# A minibinder against a helix and strand edge of BioD

One arginine stood out at this site on the target, the ATP-dependent dethiobiotin synthetase BioD from Vulcanimicrobiota bacterium. Sitting on a helix, it served as both a charged partner and a packing surface for a 93-residue minibinder. All structures and changes in binding described here were computed, not measured.

Target sequence: MHRYFVTGTDTDVGKTRVSAALARALKTRGEDPLIVKLVQTGAGPTDEGDAAHAGRLAGCPHHELARFFKAADPWTAALAEGMPAVHAEDLQLALDRMSGAIIAEGAGGVAVPLNRAQTFADVAQLAKLETILVVGLRLGCLNHALLTLSHLSAHGVSVAGAVLVDRWHETGVEYHNDVRRTLQGKVRVFGILPFEVDETRSIEEGACMFDDFLSA

Starting binder: MDVKKFRLNDDGLPDYDVTVDASRRPDSGAARLFIDIEKSDDSDDDDDDYRFANQMLLRALPVSPDATDEEIVERAKKYALEIAKKVIAAASR

Predicted starting complex, target first:
């Protein structure tokens, strides 16, 4: 059964939209994937979280394992709110209690600390998740992508490939192709998701990027 | 602490089954709670409401080193009920 980890080069690079696109691609193929936000930060008690948002867009169920109000990495947020830190093993145990295909999404970049000793890469390693790397297209993103891949490799985490997202409309097609070309030498690139304010259209286009991968 | 699985009373949640698995973390002053919220029985329906069909939550409850299992269970009941009410209310809008 497929169990994916969607992580990004930074916060706000398009992880949630890629999660929804992957979920839609699996659903079109007759699966019913569960979208899971491992730790939601920066959200009040009644705010829509990222997993709920992605689930609504893709037509899929969702879970959100942990939530903190402070907009920070999970460790800082837990400390600021006087709460115990999240442990990778507890997230892994939660995922083990779920059946079927899973799309688990982290918060911020992959090396974001959960606690003194662990990052989201530890969750992916413990739960045996296969990673989809989201690269937000912006000057400097290649450095962030390569550092992220290095962190994943150091944790022995499998990477299925990367999606490049024009999240901010700050760069042009020539730059996007340069980044794609360089990354293709290191990791599979599923495609480039263009800047698009219509989330439904974006998810439909994004889902198609996974067709060959999911057919294999 | 042993894993303790218990169901919350229906007092504010008549249409939902909420179960809690509580256990002590081995090396911290916290109890780990898995909170599962499911709509009870055959509610009439709707199953297209994927925003809240069933939810699993992971929470940590700070506990003193000398809290008994019974004290932890009682605090976990109150905490989980409060959380479940908020999650259900948000999903029902």
């Amino acid at each position: 059964m497929h169990r994916y980890f969607v992580t990004g080069t930074d916060t706000d690079v398009g992880k949630t939209r890629v999660s929804a696109a992957l979920a839609r691609a699996l659903k079109t193929r007759g699966e019913d994937p569960l979208i899971v936000k491992l730790v939601q930060t920066g959200a009040g008690p009644t705010d829509e979280g990222d997993a709920a948002h992605a689930g609504r867009l893709a037509g899929c169920p969702h879970h959100e394992l942990a939530r903190f109000f402070k907009a920070a990495d999970p460790w800082t947020a837990a400390l600021a709110e006087g709460m115990p830190a999240v442990h990778a093993e507890d997230l892994q145990l939660a995922l083990d209690r779920m059946s079927g295909a899973i799309i688990a999404e982290g918060a911020g970049g992959v090396a974001v600390p959960l606690n003194r000793a662990q990052t989201f890469a530890d969750v992916a390693q413990l739960a045996k998740l296969e990673t989809i790397l989201v690269v937000g297209l912006r000057l400097g993103c290649l450095n962030h992508a390569l550092l992220t891949l290095s962190h994943l490799s150091a944790h022995g985490v499998s990477v299925a490939g990367a999606v490049l997202v024009d999240r901010w409309h700050e760069t042009g097609v020539e730059y996007h192709n340069d980044v794609r070309r360089t990354l293709q030498g290191k990791v599979r690139v599923f495609g480039i998701l263009p800047f698009e304010v219509d989330e439904t259209r974006s998810i439909e286009e994004g889902a198609c990027m996974f067709d060959d991968f999911l057919s294999a | 602490m042993d894993v303790k699985k218990f169901r919350l009373n229906d007092d504010g949640l008549p249409d939902y089954d909420v179960t809690v698995d509580a256990s002590r973390r081995p090396d911290s002053g916290a109890a780990r709670l898995f909170i599962d919220i499911e709509k009870s029985d055959d509610s009439d329906d709707d199953d297209d409401d994927y925003r809240f069909a069933n939810q699993m939550l992971l929470r940590a409850l700070p506990v003193s080193p000398d809290a008994t299992d019974e004290e932890i269970v009682e605090r976990a009941k109150k905490y989980a009920l409060e959380i479940a009410k908020k999650v259900i209310a948000a999903a029902s809008r």

That arginine, target R97, formed salt bridges with binder D21 and D36, while binder F34 and M56 lay against it. Nearby, the binder's fourth strand paired with a target strand, backbone to backbone, through binder L58 and target L65.

## The helix face and the loop around target P84

The first variant changed M to W at position 56, and the predicted effect on binding was a large decrease. From the fourth strand, the methionine had nestled against target A94, R97 and M98. The variant could not be placed reliably, perhaps because a rigid double ring did not fit where a flexible chain had.

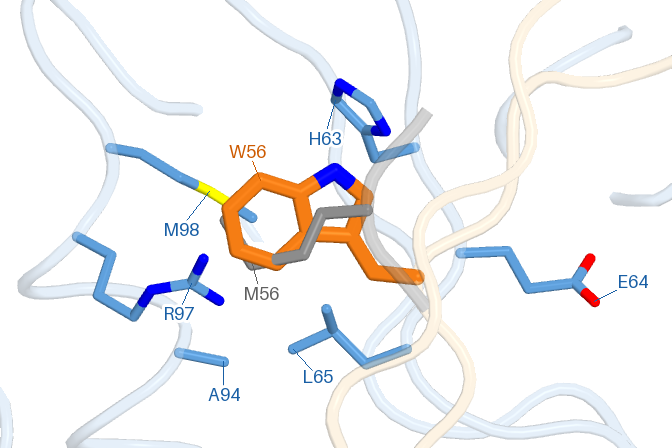
M to W at position 56 near target A94, R97 and M98, with the old side chain gray, the new one orange and target residues blue. Only one of the repeated predictions is pictured each time, with dashes for its possible hydrogen bonds; the text goes by what most predictions agree on, which may be fewer bonds.

When it came to D to Q at position 36 with P to A at position 62, predicted binding got much worse. Binder D36, on the third strand, had paired with target R97, and binder P62, on the fourth, had rested on target P84. No dependable pose emerged. Losing the charge was a plausible cause, but neither edit was tested alone.

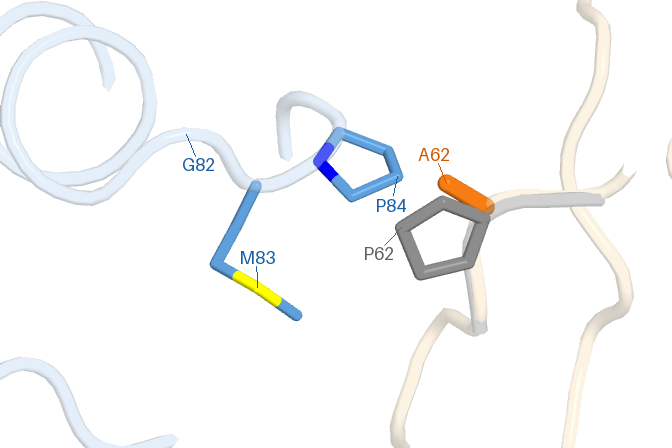
P to A at position 62, overlaid on the earlier pose beside target G82, M83 and P84.

With N to D at position 54 and P to Y at position 62 in place, the binder was predicted to outperform the running best. Loop residue 54 kept its backbone hydrogen bond to target H63, while the tyrosine covered target M83 as well as P84. Elsewhere, binder R25 gained a hydrogen bond to the backbone of target A85, and binder Y50 lost its packing against target G55, G59 and C60. The broad ring may have suited the nonpolar target loop, though its share could not be separated from the aspartate's. Both edits were carried forward.

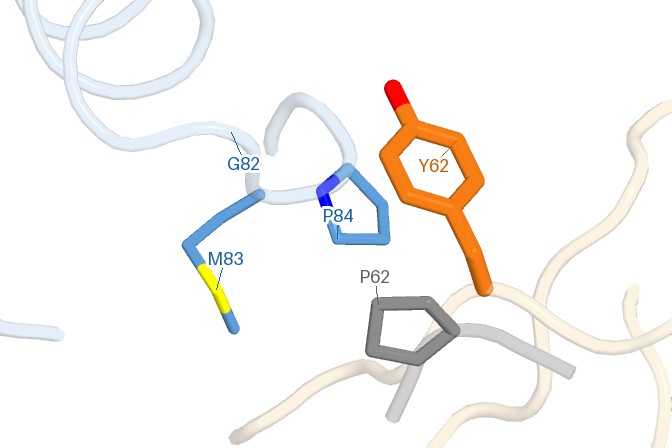
P to Y at position 62 beside target G82, M83 and P84.

## The rim from target M83 to D90

The computed result of D to S at position 27 was a steep drop in binding. This binder loop residue had only grazed target H87, and the variant's placement was uncertain. The contacts did not explain so large a loss.

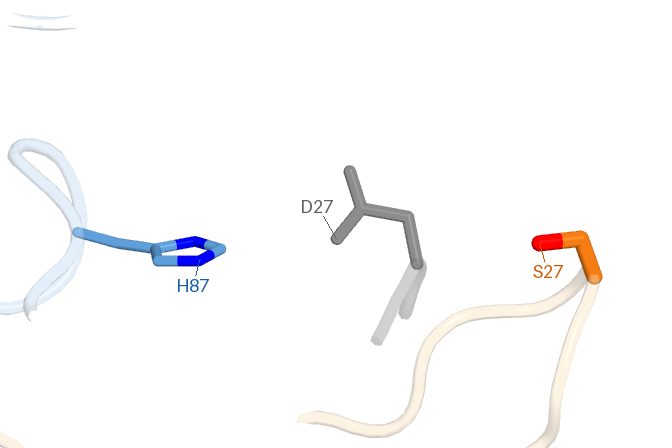
D to S at position 27, overlaid on the earlier pose near target H87.

As for L to I at position 61 with Y to F at position 79, modelled binding became far weaker. Binder L61, on the fourth strand, had brushed target P84, and Y79, on the binder's helix, had brushed target M83. Neither replacement held a steady contact. Binder Q55 also lost its hydrogen bond to the backbone of target H62, and binder A90 left target T46, suggesting that these conservative edits had shifted how the binder sat.

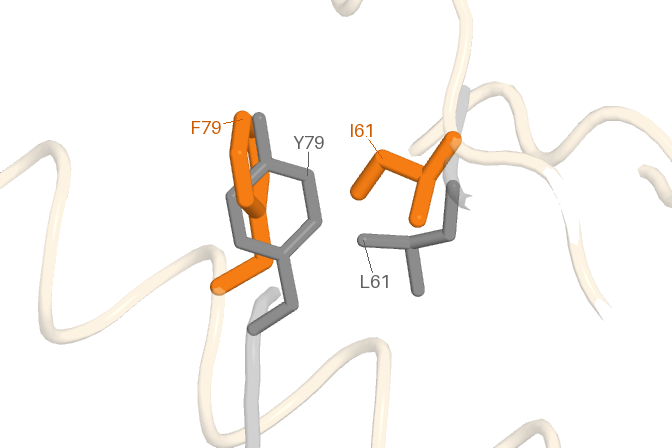
L to I at position 61 and Y to F at position 79, with the old binder overlaid on the new pose and no target residue near enough to draw.

Carrying R to L at position 25 and R to E at position 32, the binder was predicted to fall far short of the running best. Both arginines, one in a loop and one on the third strand, had formed salt bridges with target D90, and R25 had also touched target A85 and H87. There was no reliable pose, but removing both positive charges and putting an acid near that aspartate was probably unfavorable.

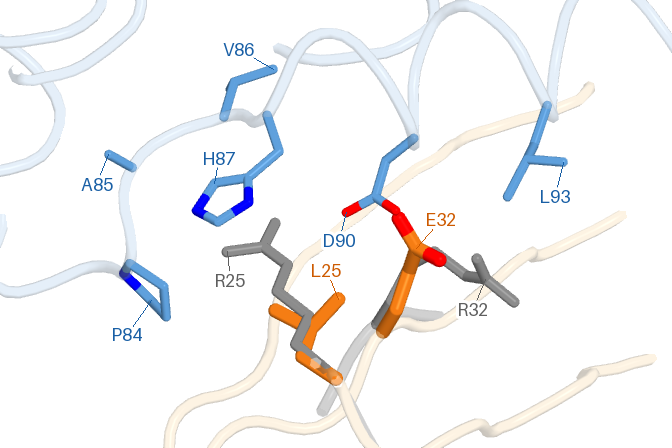
R to L at position 25 and R to E at position 32, overlaid on the earlier pose near target A85, H87 and D90.

## The central sheet and its flanks

For M to Y at position 56 with R to Q at position 59, the predicted change in binding was a decrease. The tyrosine kept target A94 and R97, traded M98 for H63 and hydrogen-bonded to R97. On the same strand, the glutamine lost the arginine's hydrogen bond to the backbone of target L65. The links from binder D36 to target R97 and binder Q55 to target H62 also disappeared, so the new contacts apparently did not cover the losses.

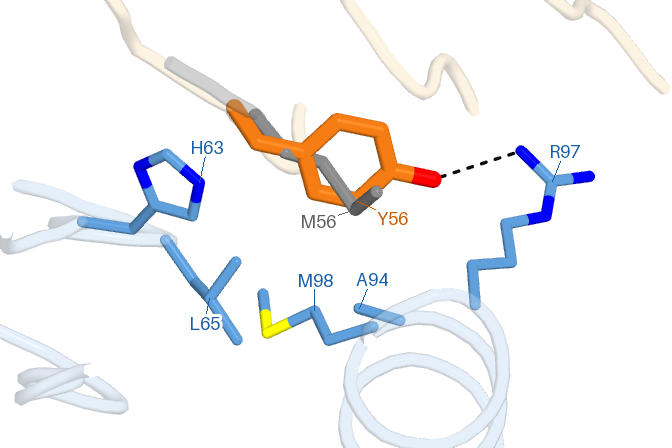
M to Y at position 56 among target H63, A94, R97 and M98.

When it came to F to Q at position 34 with R to M at position 59, computed binding worsened sharply. From the third strand, F34 had covered target L93, A94 and R97, a largely nonpolar surface likely to suit glutamine poorly. Methionine, in turn, could not donate the arginine's hydrogen bond. Without a trustworthy pose, either explanation remained possible.

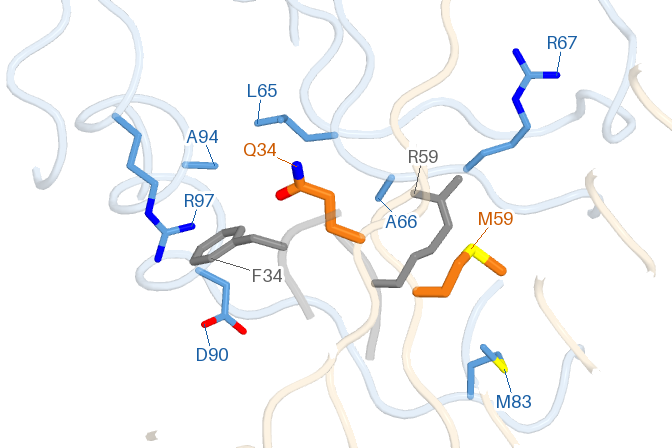
F to Q at position 34 and R to M at position 59 near target L65, A94 and R97.

With M to D at position 56 and A to M at position 60, the binder trailed the running best by a wide predicted margin. The aspartate gave up the packing around target A94 and scarcely reached H63, while residue 60 moved from target P84 to D90. Binder D36 and Q55 again lost their partners. A short acid was probably a poor substitute for methionine, although bulk at position 60 may also have hurt.

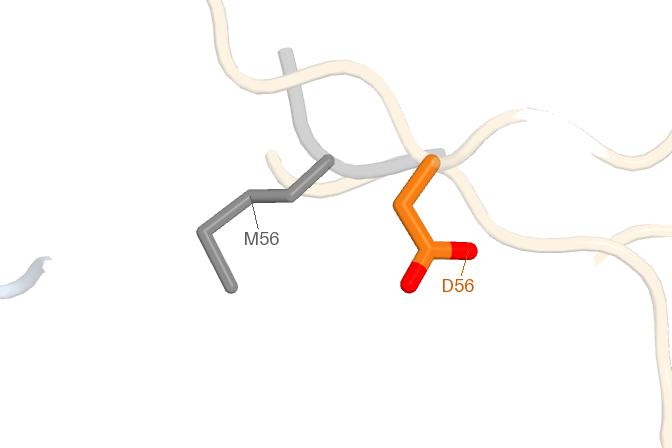
M to D at position 56, with the old binder overlaid on the new pose and no target residue within drawing range.

The expected effect of F to W at position 34 with Y to Q at position 79 was a large loss of binding. The complex could not be modelled with confidence. Tryptophan may have crowded the target helix where phenylalanine had fitted, or losing the ring near target M83 may have unsettled the binder's own helix.

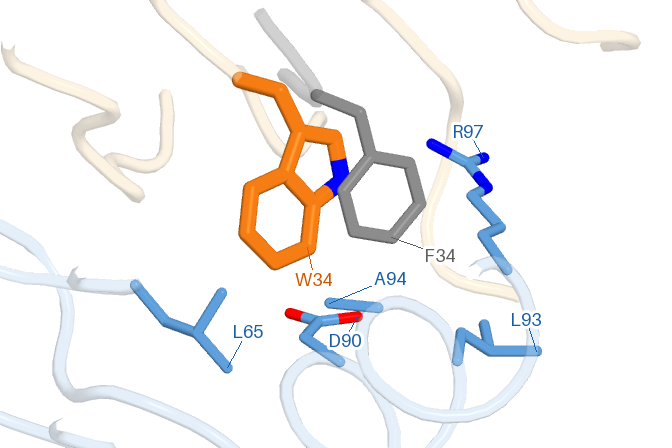
F to W at position 34 near target D90, L93, A94 and R97.

As for D to T at position 36 with Y to K at position 62, predicted binding fell a long way. The lysine still lay against target M83 and P84 and added a hydrogen bond to the backbone of G82, while binder M56 gained target H63. Threonine, however, lost the salt bridge to target R97. Both variants that neutralized position 36 fared badly, which suggested that its charge mattered, though each included an edit at 62.

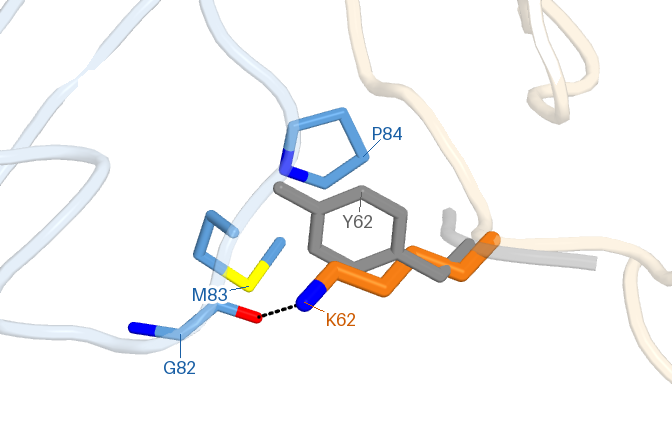
Y to K at position 62 beside target G82, M83 and P84.

Given R to K at position 25 and R to V at position 59, the binder was predicted to lag far behind the running best. Its pose was unresolved. Lysine kept the charge but perhaps could not span target A85, H87 and D90 as arginine had, and valine had no side-chain donor for the backbone of target L65.

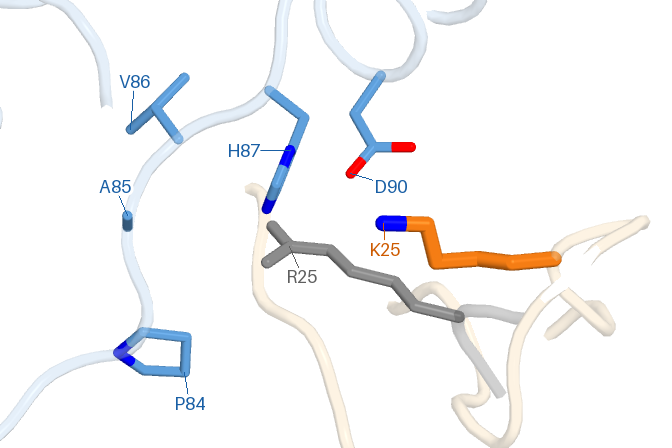
R to K at position 25 near target A85, H87 and D90.

## The fourth strand opposite target P84

The modelled change for A to G at position 60 was a large decrease in binding. The alanine had sat against target P84, and no convincing pose was found without it. Glycine removed that methyl group and may also have loosened the strand.

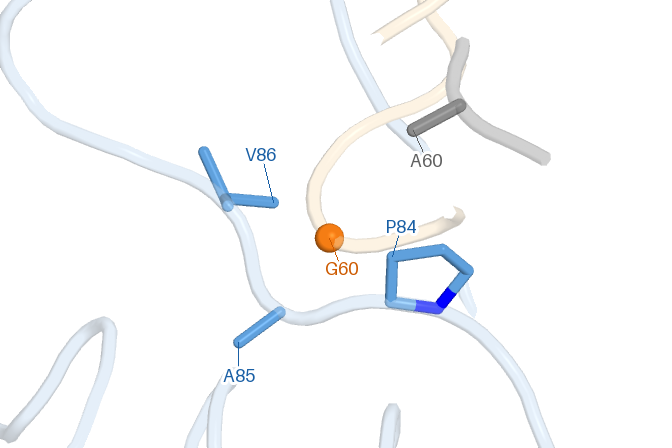
A to G at position 60, overlaid on the earlier pose beside target P84, A85 and V86.

When it came to A to L at position 60, predicted binding again got much worse. This pose was also uncertain, but taken with the glycine result, the loss suggested a space beside target P84 that suited a methyl group and little more.

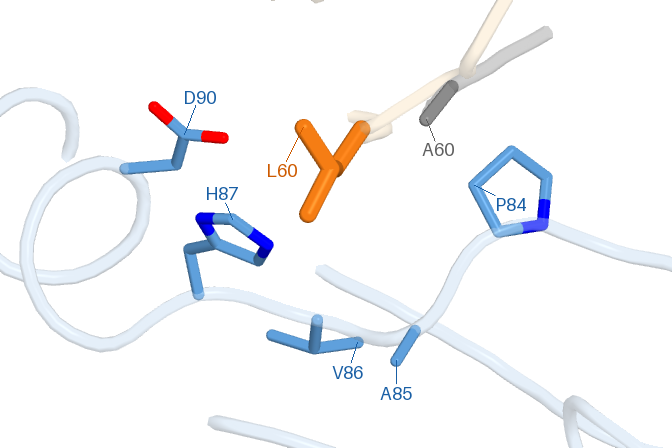
A to L at position 60, overlaid on the earlier pose near target P84, V86 and D90.

With L to Y at position 61 in place, the binder was computed to do far worse than the running best. The leucine's faint touch on target P84 did not account for this, and there was no reliable new pose to inspect. The leucine may have mattered more to the binder's own fold.

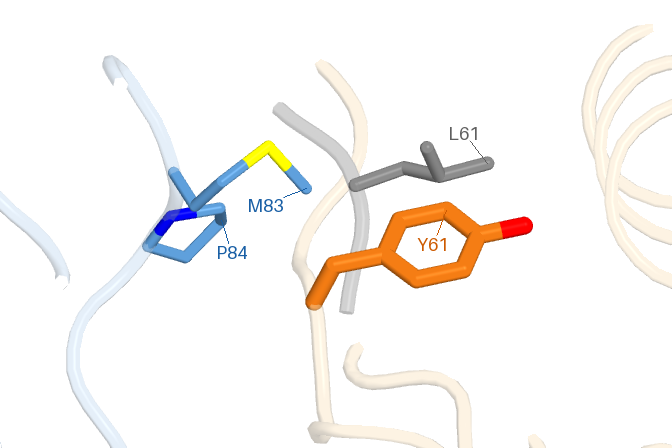
L to Y at position 61, overlaid on the earlier pose near target M83 and P84.

## The binder's helix opposite target P45

For K to W at position 86, the predicted change in binding was an increase. From the binder's helix, the lysine had only skimmed target P45 and T46, whereas the tryptophan settled against P45 and F69. Proline and phenylalanine both pack well with aromatic rings, which probably explained the gain. The edit was kept.

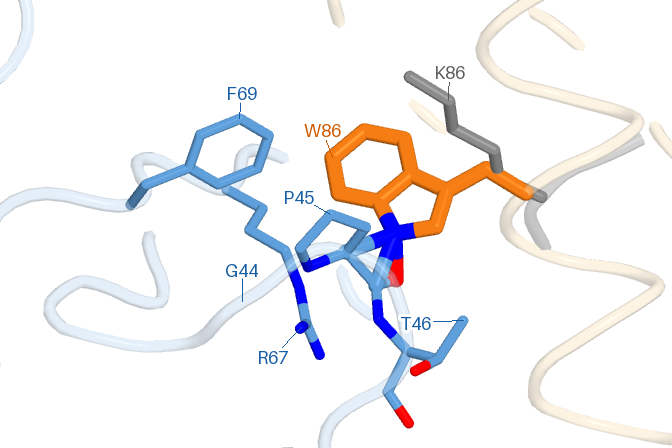
K to W at position 86 near target P45, T46 and F69.

## The interface as a whole

The best design overall carried N to D at position 54, P to Y at position 62 and K to W at position 86. It was predicted to bind better than the start, and its interface was modelled with confidence.

Final binder: MDVKKFRLNDDGLPDYDVTVDASRRPDSGAARLFIDIEKSDDSDDDDDDYRFADQMLLRALYVSPDATDEEIVERAKKYALEIAKWVIAAASR

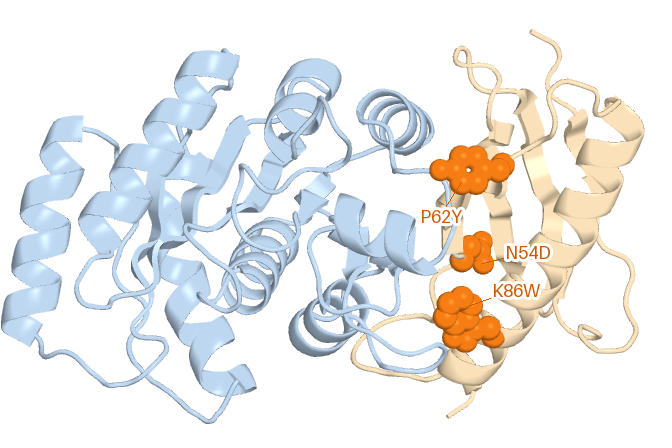
The final complex, with the target pale blue, the binder pale orange and the side chains that differ from the start as orange spheres.

The predictions favored a nonpolar center of binder F34, M56 and L58 against the target helix, with binder D54, Q55, L58 and R59 hydrogen-bonded along the target strand. Complementary charges surrounded it: binder D21 and D36 for target R97, and binder R25 and R32 for target D90. Much of this rested on contacts or paired edits, whereas single edits directly supported keeping binder D27, M56, A60 and L61.

The predictions argued against enlarging the central side chains or making them polar, removing the charge pairs, resizing the alanine at 60, or assuming that a lightly touching residue was free to change. They favored adding aromatic surface against the target's loops, most clearly tryptophan at binder position 86 against target P45 and F69, and probably tyrosine at binder position 62 against target M83 and P84.